Target, a quercetin dioxygenase-like cupin family protein (possibly one domain of it): MTEHGDIQMLQVDEVEAVEVATGIVRRGLPVTEWARGWMYDFAPGAEWPEVDVHEGEERYYVVSGEFIDNGRRLGPGSYVVFAPGSAHRPRTETGARMLGISILPR

Starting binder, a nanobody: EVQLVESGGGLVQPGGSLTLSCAASGFTVRLYAMAWYRQAPGKKRELVAGIAYNGRTEYMDSVKGRFTISRDNAKNSVYLQMNSLRAEDTAVYYCARAFEFKFRGKFLVESWGQGTLVTVSS

Here is the predicted structure of the unmutated complex.
């Protein structure tokens, strides 16, 4: 990670991936007082292990592959916003990658 | 660059105390979960204590009441106060930057320090 004063820059694929559930790895991206970034990779057939309920706003963008989430198929370019208290349990049949941001509570 | 530098390890007798320090650079400690892990010879690395970004702490059962994790945001540092040390506490202790997954209730390690050796023996 390279810093230029208040600017943080990195190559996401150079960030170490950590397995968070079977077939799902997470890369933690820079955090500020306002937000936390993350990248998830789901292997083919992977599913979030339980219903995920968000305490704050979360958003994701589908980078590659297709997610099945809340009854919809979401291909590359899909952009999703989850209000606080919303729930979902994403899965993929083919494998997929999402870039996300969690808005931190005040 | 993320760096975690542990210090304060050493040789101590049973019943003694040590304070481990972890100086962090390349990120702001207050914004992350931080944890101490240990690895004894021939054993897997295990969580000793963790502190969430909101200050909530968790401890492995065998150290509750004896060890205390804390952080000093002004010094960008994390500490492990170890009291009433036992031979079973002998291990390399690692500072870790982590994220706490709410559905797991555990700390997921993103970066490791190089470790500091604690030896408890007569």
């Amino acid at each position: 990670m390279t810093e230029h004063g208040d600017i943080q820059m990195l190559q996401v694929d150079e960030v170490e991936a950590v397995e968070v559930a079977t077939g799902i790895v997470r890369r933690g991206l820079p955090v500020t007082e306002w937000a936390r970034g993350w990248m998830y990779d789901f292997a083919p057939g992977a599913e979030w292990p339980e219903v995920d309920v968000h305490e704050g706003e979360e958003r994701y963008y589908v980078v590659s592959g297709e997610f099945i989430d809340n009854g919809r198929r979401l291909g590359p370019g899909s952009y999703v916003v989850f209000a606080p208290g919303s729930a979902h349990r994403p899965r993929t049949e083919t494998g997929a990658r999402m870039l996300g941001i969690s808005i931190l509570p005040r | 660059e993320v760096q975690l530098v542990e210090s304060g390890g050493g040789l101590v007798q049973p019943g003694g105390s040590l304070t481990l320090s972890c100086a962090a650079s390349g990120f702001t400690v207050r914004l992350y979960a931080m944890a101490w892990y240990r690895q004894a010879p021939g054993k897997k690395r295990e969580l000793v204590a963790g502190i969430a970004y909101n200050g909530r702490t968790e401890y492995m059962d065998s150290v509750k009441g004896r060890f205390t994790i804390s952080r000093d945001n002004a010094k960008n540092s994390v500490y492990l106060q170890m009291n009433s040390l036992r031979a079973e506490d002998t291990a390399v202790y690692y500072c870790a930057r982590a994220f706490e997954f709410k559905f797991r209730g555990k700390f997921l390690v993103e970066s490791w320090g190089q470790g500091t050796l604690v030896t408890v023996s007569s």

The site combined strands and loops of the target. The binder's CDR1 lay against the target loop Val31 to Glu33, while CDR3 reached a hydrophobic patch around target Val20 and Trp48, along with the charged target residue Arg26. Numbering is sequential along each chain rather than by an antibody scheme. All structures and binding outcomes were computed, not measured.

The first mutant changed Arg104 to Gly in CDR3, where the arginine only grazed target Val20 and Ala21. It was a keeper, predicted to bind better, and became the best design so far. Gly104 made no steady contact, but binder Phe101 gained packing on target Pro49. Losing a bulky, little-used side chain may have let the loop settle.

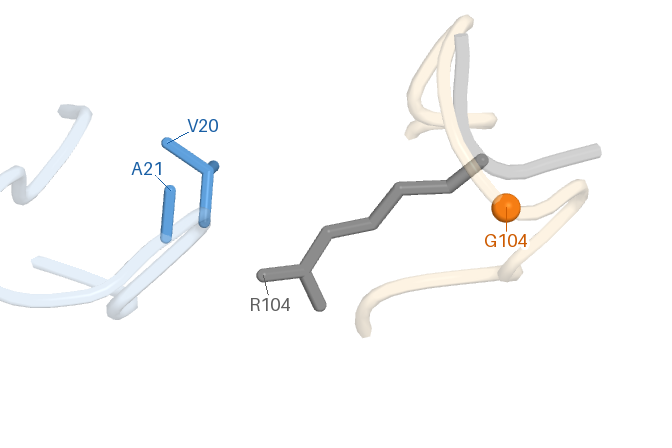
Arg104 to Gly beside target Val20 and Ala21, with the old side chain gray, the new one orange and target residues blue. Each close-up shows one of several predicted models, with close polar atoms joined by dashes; only those that persist from model to model count as bonds in the text.

Phe101 to Met replaced a CDR3 ring that rested on target Val20, Trp48 and Pro49. This hurt predicted binding badly. Methionine kept only Val20, and binder Phe103 lost target Asp52, although the backbone of binder Leu31 gained a hydrogen bond to target Arg36. A narrow, flexible chain probably could not span the patch as phenylalanine had.

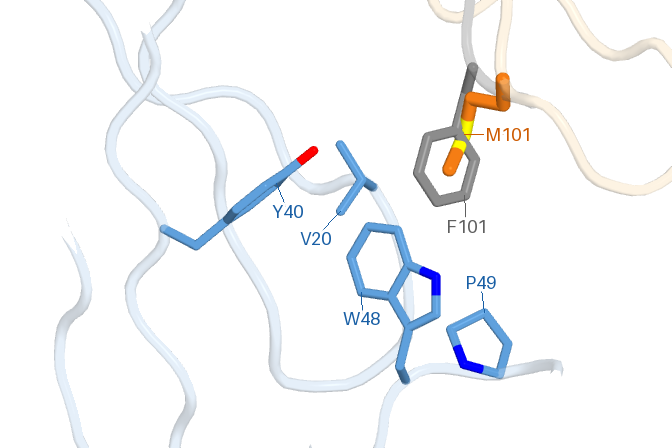
Phe101 to Met, with target Val20, Tyr40, Trp48 and Pro49.

Phe101 to Asp altered the same ring and came with Leu108 to Gly, at a CDR3 leucine lying against target Val18 and Val20. With both made, the binder was expected to bind worse. Neither new residue held a contact, and the pose shifted: binder Phe99 picked up target Val20, but binder Lys102 and Phe103 lost target Val53 and Asp52, respectively. Stripping away hydrophobic cover was the likely cost.

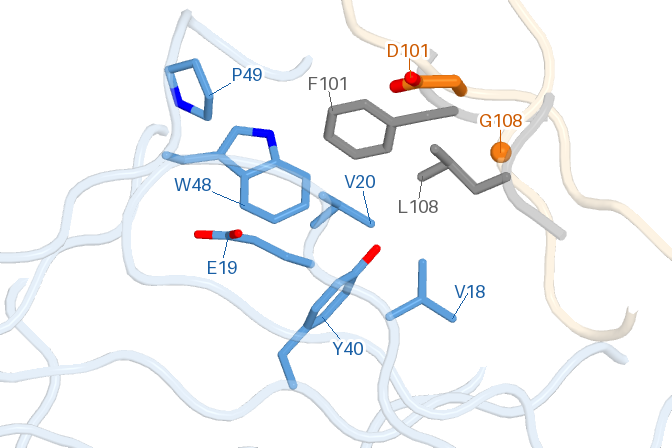
Phe101 to Asp and Leu108 to Gly, with target Val18, Val20, Trp48 and Pro49.

Phe99 to Trp and Lys102 to Tyr followed, both in CDR3. Phe99 leaned on target Arg26, while Lys102 formed a salt bridge with target Asp52 and a hydrogen bond to the backbone of target Val53. The effect on predicted binding was a large reduction. The mutant could not be placed reliably, so crowding and a lost charge pair remained only possible explanations.

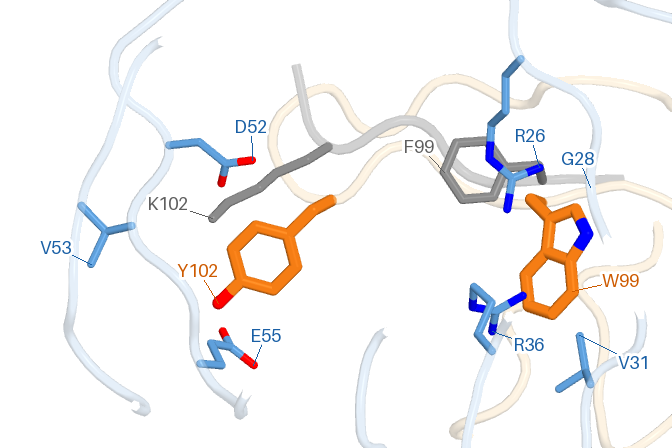
Phe99 to Trp and Lys102 to Tyr, laid onto the earlier pose, with target Arg26, Asp52 and Val53.

Phe101 to Tyr and Phe103 to Gly changed two CDR3 rings. Both touched target Trp48 and Pro49; Phe101 also reached target Val20, and Phe103 target Glu50 and Asp52. The mutant was dropped, with far worse computed binding. No trustworthy pose emerged. An added hydroxyl in a nonpolar patch or the missing ring could have been responsible.

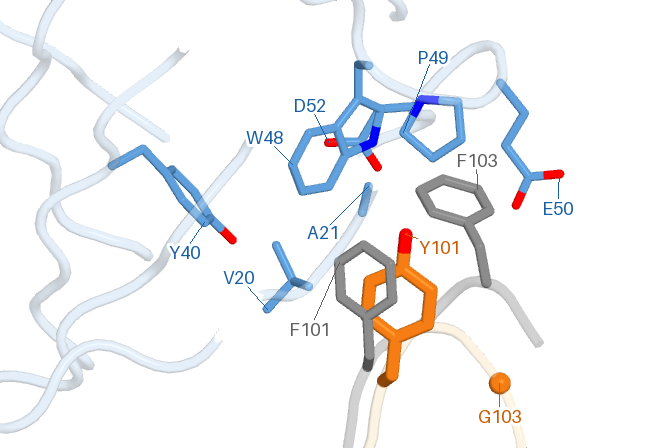
Phe101 to Tyr and Phe103 to Gly, with target Val20, Trp48, Pro49 and Glu50.

Next came Tyr32 to Leu in CDR1 and Leu108 to Asn. The tyrosine sat against target Val31, and Leu108 against target Val18 and Val20. The pair hurt modelled binding severely and left the binder's position uncertain. A polar amide would plausibly suit the valines poorly, but neither mutation was tested alone.

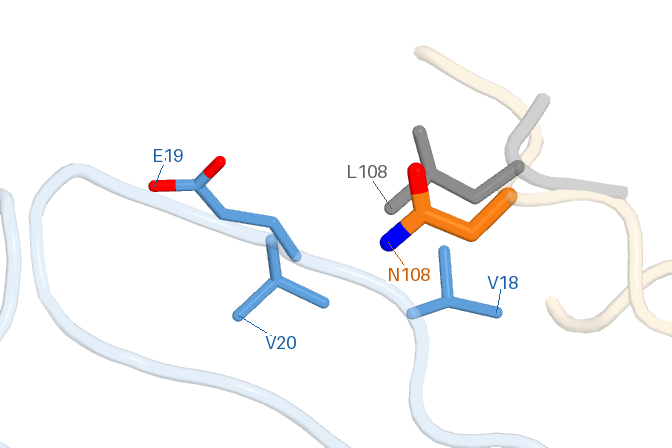
Leu108 to Asn, laid onto the earlier pose, with target Val18, Glu19 and Val20.

Ala33 to Ile in CDR1 was paired with Tyr53 to Arg in CDR2. The alanine had no steady contact, and the tyrosine brushed target Arg36. With these mutations the binder was predicted to bind better, and both were carried forward. Arg53 hydrogen-bonded to the backbone of target Thr32 and Glu33, perhaps outweighing its nearness to the like charge of target Arg36 and binder Arg30's lost packing on Glu33. Ile33 held no target contact, though it may have contributed indirectly.

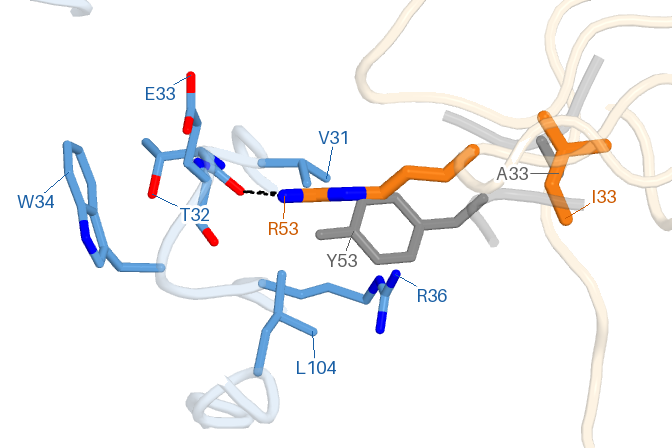
Ala33 to Ile and Tyr53 to Arg, with target Thr32, Glu33 and Arg36.

Tyr32 to Phe came with Phe99 to Lys. By now Tyr32 both touched target Val31 and hydrogen-bonded to its backbone, and Phe99 covered target Val18, Val20 and Arg26. Against the best design so far, the effect was a large fall in predicted binding. There was no dependable pose to read. Lysine beside valines and an arginine seemed unfavorable, and the lost hydroxyl may also have mattered.

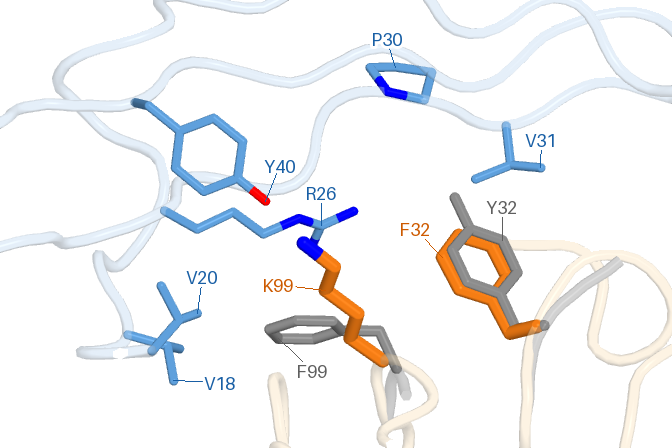
Tyr32 to Phe and Phe99 to Lys, laid onto the earlier pose, with target Val18, Val20, Arg26 and Val31.

Thr28 to Ser changed a CDR1 residue that skimmed target His4, and Leu108 to Phe one that now rested on target Val20. The mutant showed no real gain or loss in predicted binding and was not kept. Ser28 made no steady contact, while Phe108 covered target Val18 and Val20, suggesting room for a larger hydrophobic group.

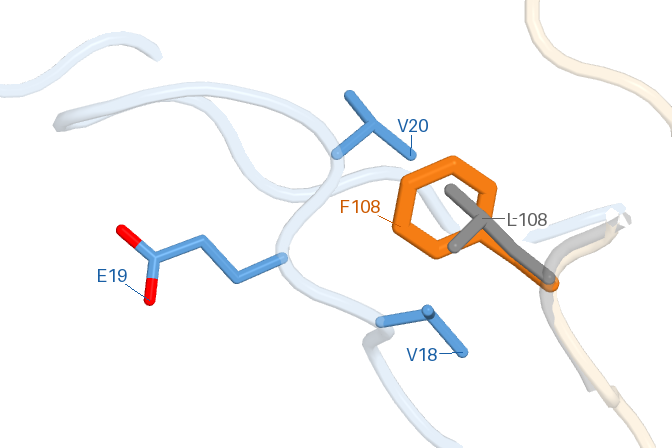
Leu108 to Phe, with target Val18, Glu19 and Val20.

Lys102 to Thr shortened the residue that bonded with target Asp52 and the Val53 backbone. It hurt predicted binding. Threonine held no contact, and binder Phe103 came away from target Trp48 and Pro49. The lysine's reach and charge probably also helped position its neighbor.

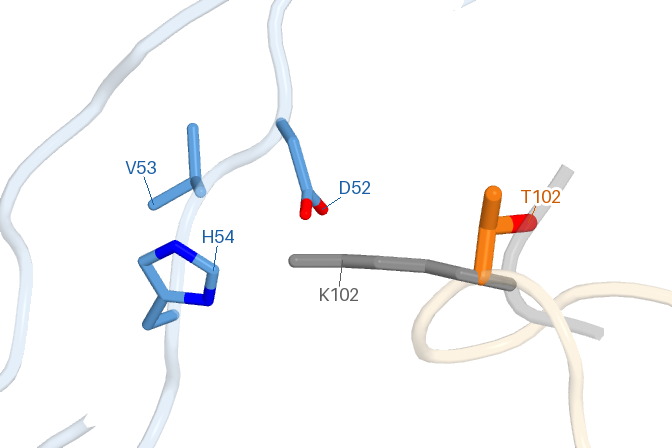
Lys102 to Thr, with target Asp52, Val53 and His54.

Thr28 to Gln and Phe99 to Met changed a marginal contact with target His4 and the ring over target Val18, Val20 and Arg26. With both in place, the binder was expected to bind far worse. Its placement was unresolved. The lost ring was the likelier cause, though this was not isolated.

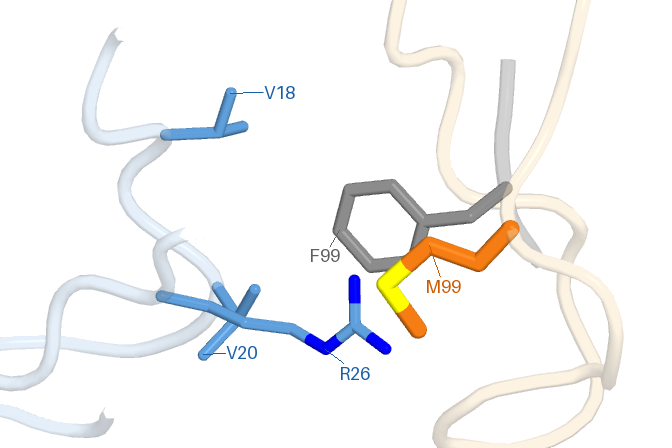
Phe99 to Met, with target Val18, Val20 and Arg26.

Arg53 to Ser was combined with Phe101 to Tyr. The arginine bonded to the backbone of target Thr32 and Glu33, and the phenylalanine spanned target Val20, Trp48 and Pro49. The computed effect on binding was a large reduction, without a reliable pose. Both mutants containing Tyr101 had fared badly, hinting that its hydroxyl was unwelcome, but each had also lost another contacting side chain.

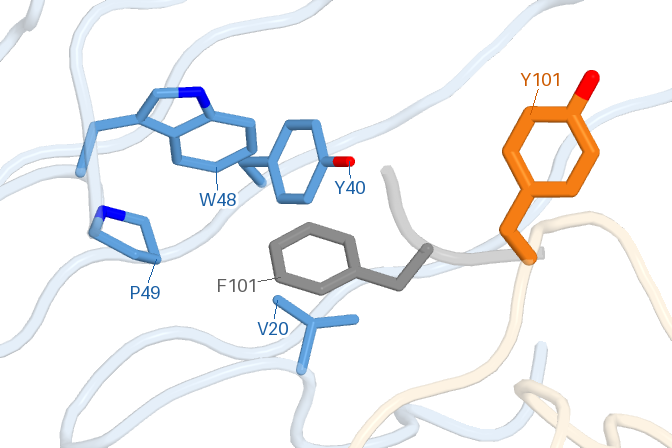
Phe101 to Tyr, laid onto the earlier pose, with target Val20, Trp48 and Pro49.

Gly26 to Ser in CDR1 and Lys106 to Arg in CDR3 changed residues with no steady target contact. This mutant was kept, with better predicted binding. Ser26 lightly touched target Met1 and Glu3, and Arg106 grazed target Val20. Such faint contacts did not explain the gain or show which mutation supplied it.

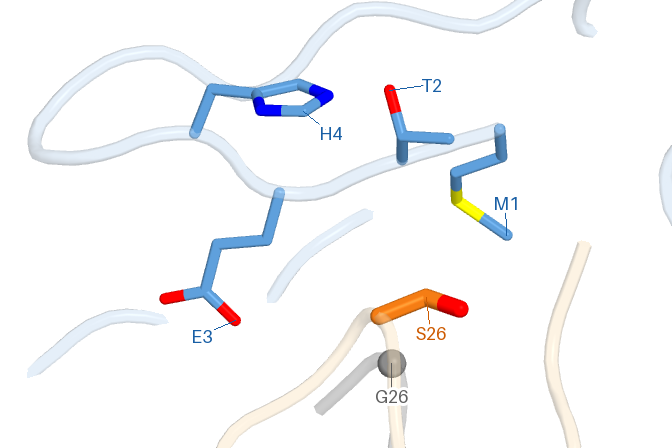
Gly26 to Ser, with target Met1, Thr2, Glu3 and His4.

Arg53 to Lys came with Lys102 to Gly. Besides their hydrogen bonds to the target backbone, Arg53 now formed a salt bridge with target Glu33, as Lys102 did with target Asp52. The pair greatly hurt predicted binding, and no convincing pose was found. Glycine could not keep a salt bridge, and lysine may have been a poor stand-in for arginine's branched hydrogen-bonding group.

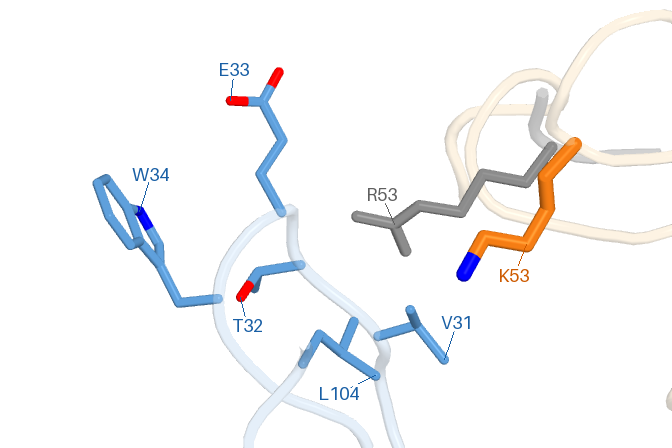
Arg53 to Lys, with target Thr32, Glu33 and Trp34.

Phe27 to Ile in CDR1 and Val109 to Met in CDR3 changed residues that only just reached target Glu3 and Val18, respectively. Once they were made, the binder was predicted to bind far worse and had no well-defined placement. The old contacts did not explain this; either residue may have supported the shape of its loop.

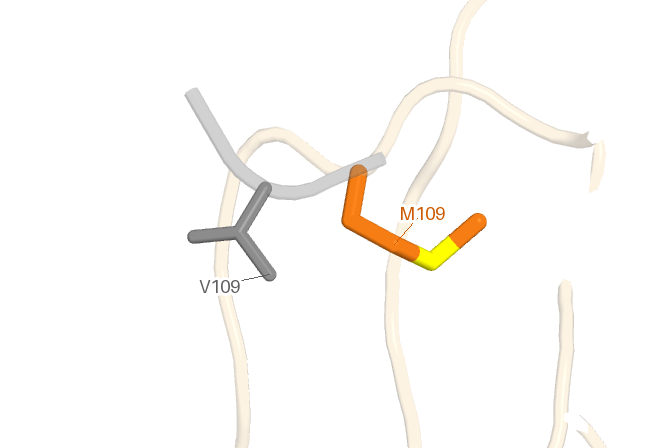
Val109 to Met, with no target residue close enough to be drawn.

Phe99 to Val and Glu110 to Leu both lay in CDR3. The ring covered target Val18, Val20 and Arg26, and the glutamate formed a salt bridge with that arginine. The effect was a steep drop in modelled binding, with the pose left in doubt. Reduced packing and the missing negative charge could each have contributed.

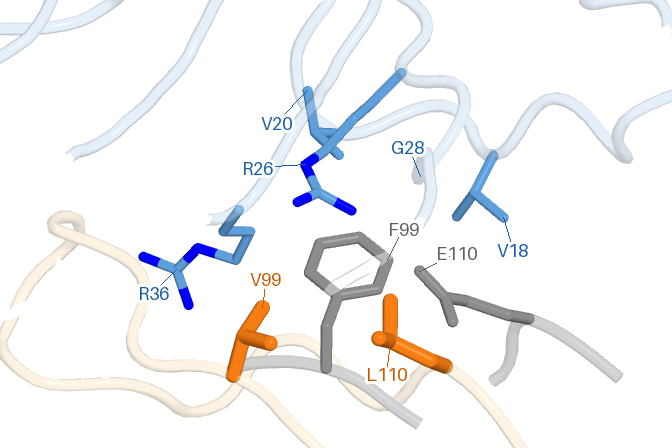
Phe99 to Val and Glu110 to Leu, with target Val18, Val20 and Arg26.

Lys102 to Tyr was then made alone, replacing the partner of target Asp52 and Val53. The mutant was dropped, as predicted binding was far worse. Tyrosine lay on target Trp48, Pro49 and Glu50, while binder Phe103 lost Trp48 and Pro49 and binder Arg53 lost its salt bridge to target Glu33. The new ring apparently competed with its neighbor while giving up the lysine's polar bonds.

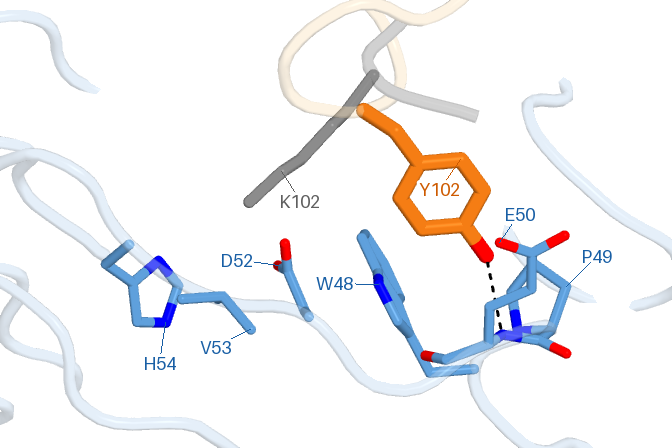
Lys102 to Tyr, with target Trp48, Pro49, Glu50 and Asp52.

Phe27 to Asn and Phe103 to Tyr changed one ring that brushed target Glu3 and another that lay across target Trp48, Pro49, Glu50 and Asp52. Together they hurt predicted binding badly. Tyr103 gained hydrogen bonds to Trp48 and Asp52 but left Pro49, and binder Tyr32 and Arg53 lost their hydrogen bonds to the target backbone. Either mutation may have unsettled that other part of the interface.

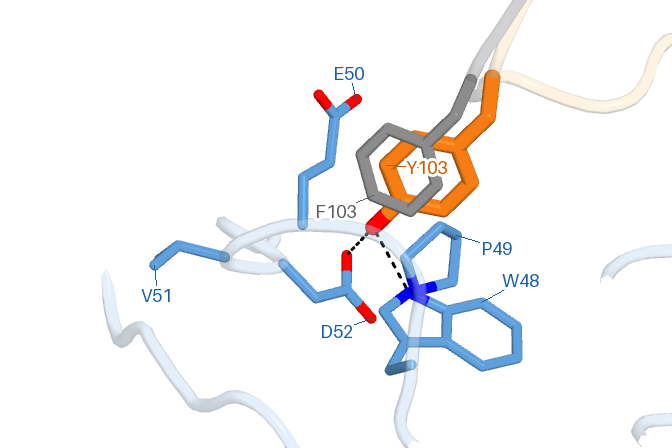
Phe103 to Tyr, with target Trp48, Pro49, Glu50 and Asp52.

Arg106 to Val replaced a CDR3 side chain that grazed target Val20. With this mutation, the binder was expected to bind worse. Valine made no steady contact. So light a lost contact explained little, although a long, positive side chain may suit the loop better than a short, branched one.

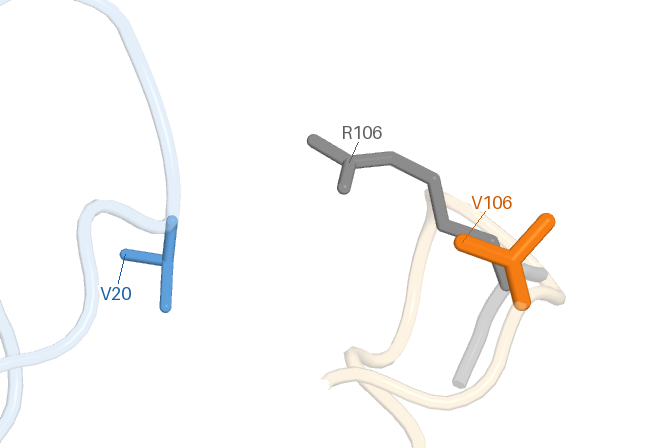
Arg106 to Val, with target Val20.

The best design overall carried Gly26 to Ser, Ala33 to Ile, Tyr53 to Arg, Arg104 to Gly and Lys106 to Arg. It was predicted to bind far better than the start, with moderate confidence in the modelled interface.

Final binder: EVQLVESGGGLVQPGGSLTLSCAASSFTVRLYIMAWYRQAPGKKRELVAGIARNGRTEYMDSVKGRFTISRDNAKNSVYLQMNSLRAEDTAVYYCARAFEFKFGGRFLVESWGQGTLVTVSS

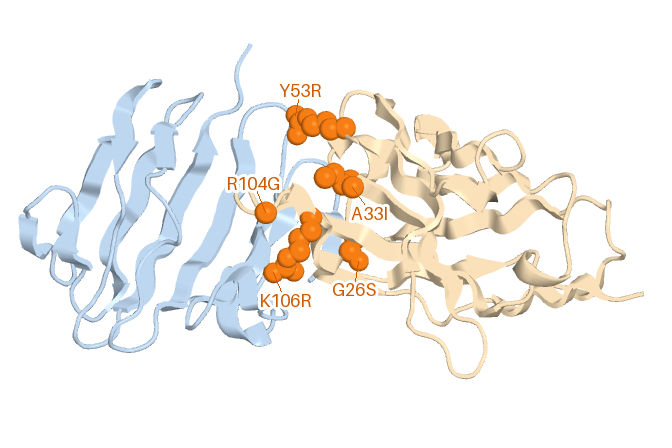
The whole final complex, with the target pale blue, the binder pale orange and side chains that differ from the start as orange spheres.

The predictions favored keeping the CDR3 core intact: Phe99 over target Val18, Val20 and Arg26, Phe101 across target Val20, Trp48 and Pro49, and Phe103 along the target loop from Trp48 to Asp52. Binder position 108 suited a hydrophobic leucine or phenylalanine. Charge pairs flanked this core, joining binder Lys102 to target Asp52 and binder Glu110 to target Arg26. The target loop Val31 to Glu33 was met by packing from binder Leu31 and Tyr32, hydrogen bonds from Tyr32 and Arg53, and positive charge from Arg30 and Arg53. Among these residues, only Phe101 and Lys102 were tested by single mutations, so the case for them was firmest.

Predicted gains came from positions that had made little or no contact, ending with glycine at binder position 104, arginine at 53 and 106, and the accompanying Ser26 and Ile33. The predictions argued against shrinking the core rings or making them polar, replacing Lys102, placing a competing ring beside Phe103, or assuming that a lightly contacting residue such as binder Phe27 or Arg106 was free to change.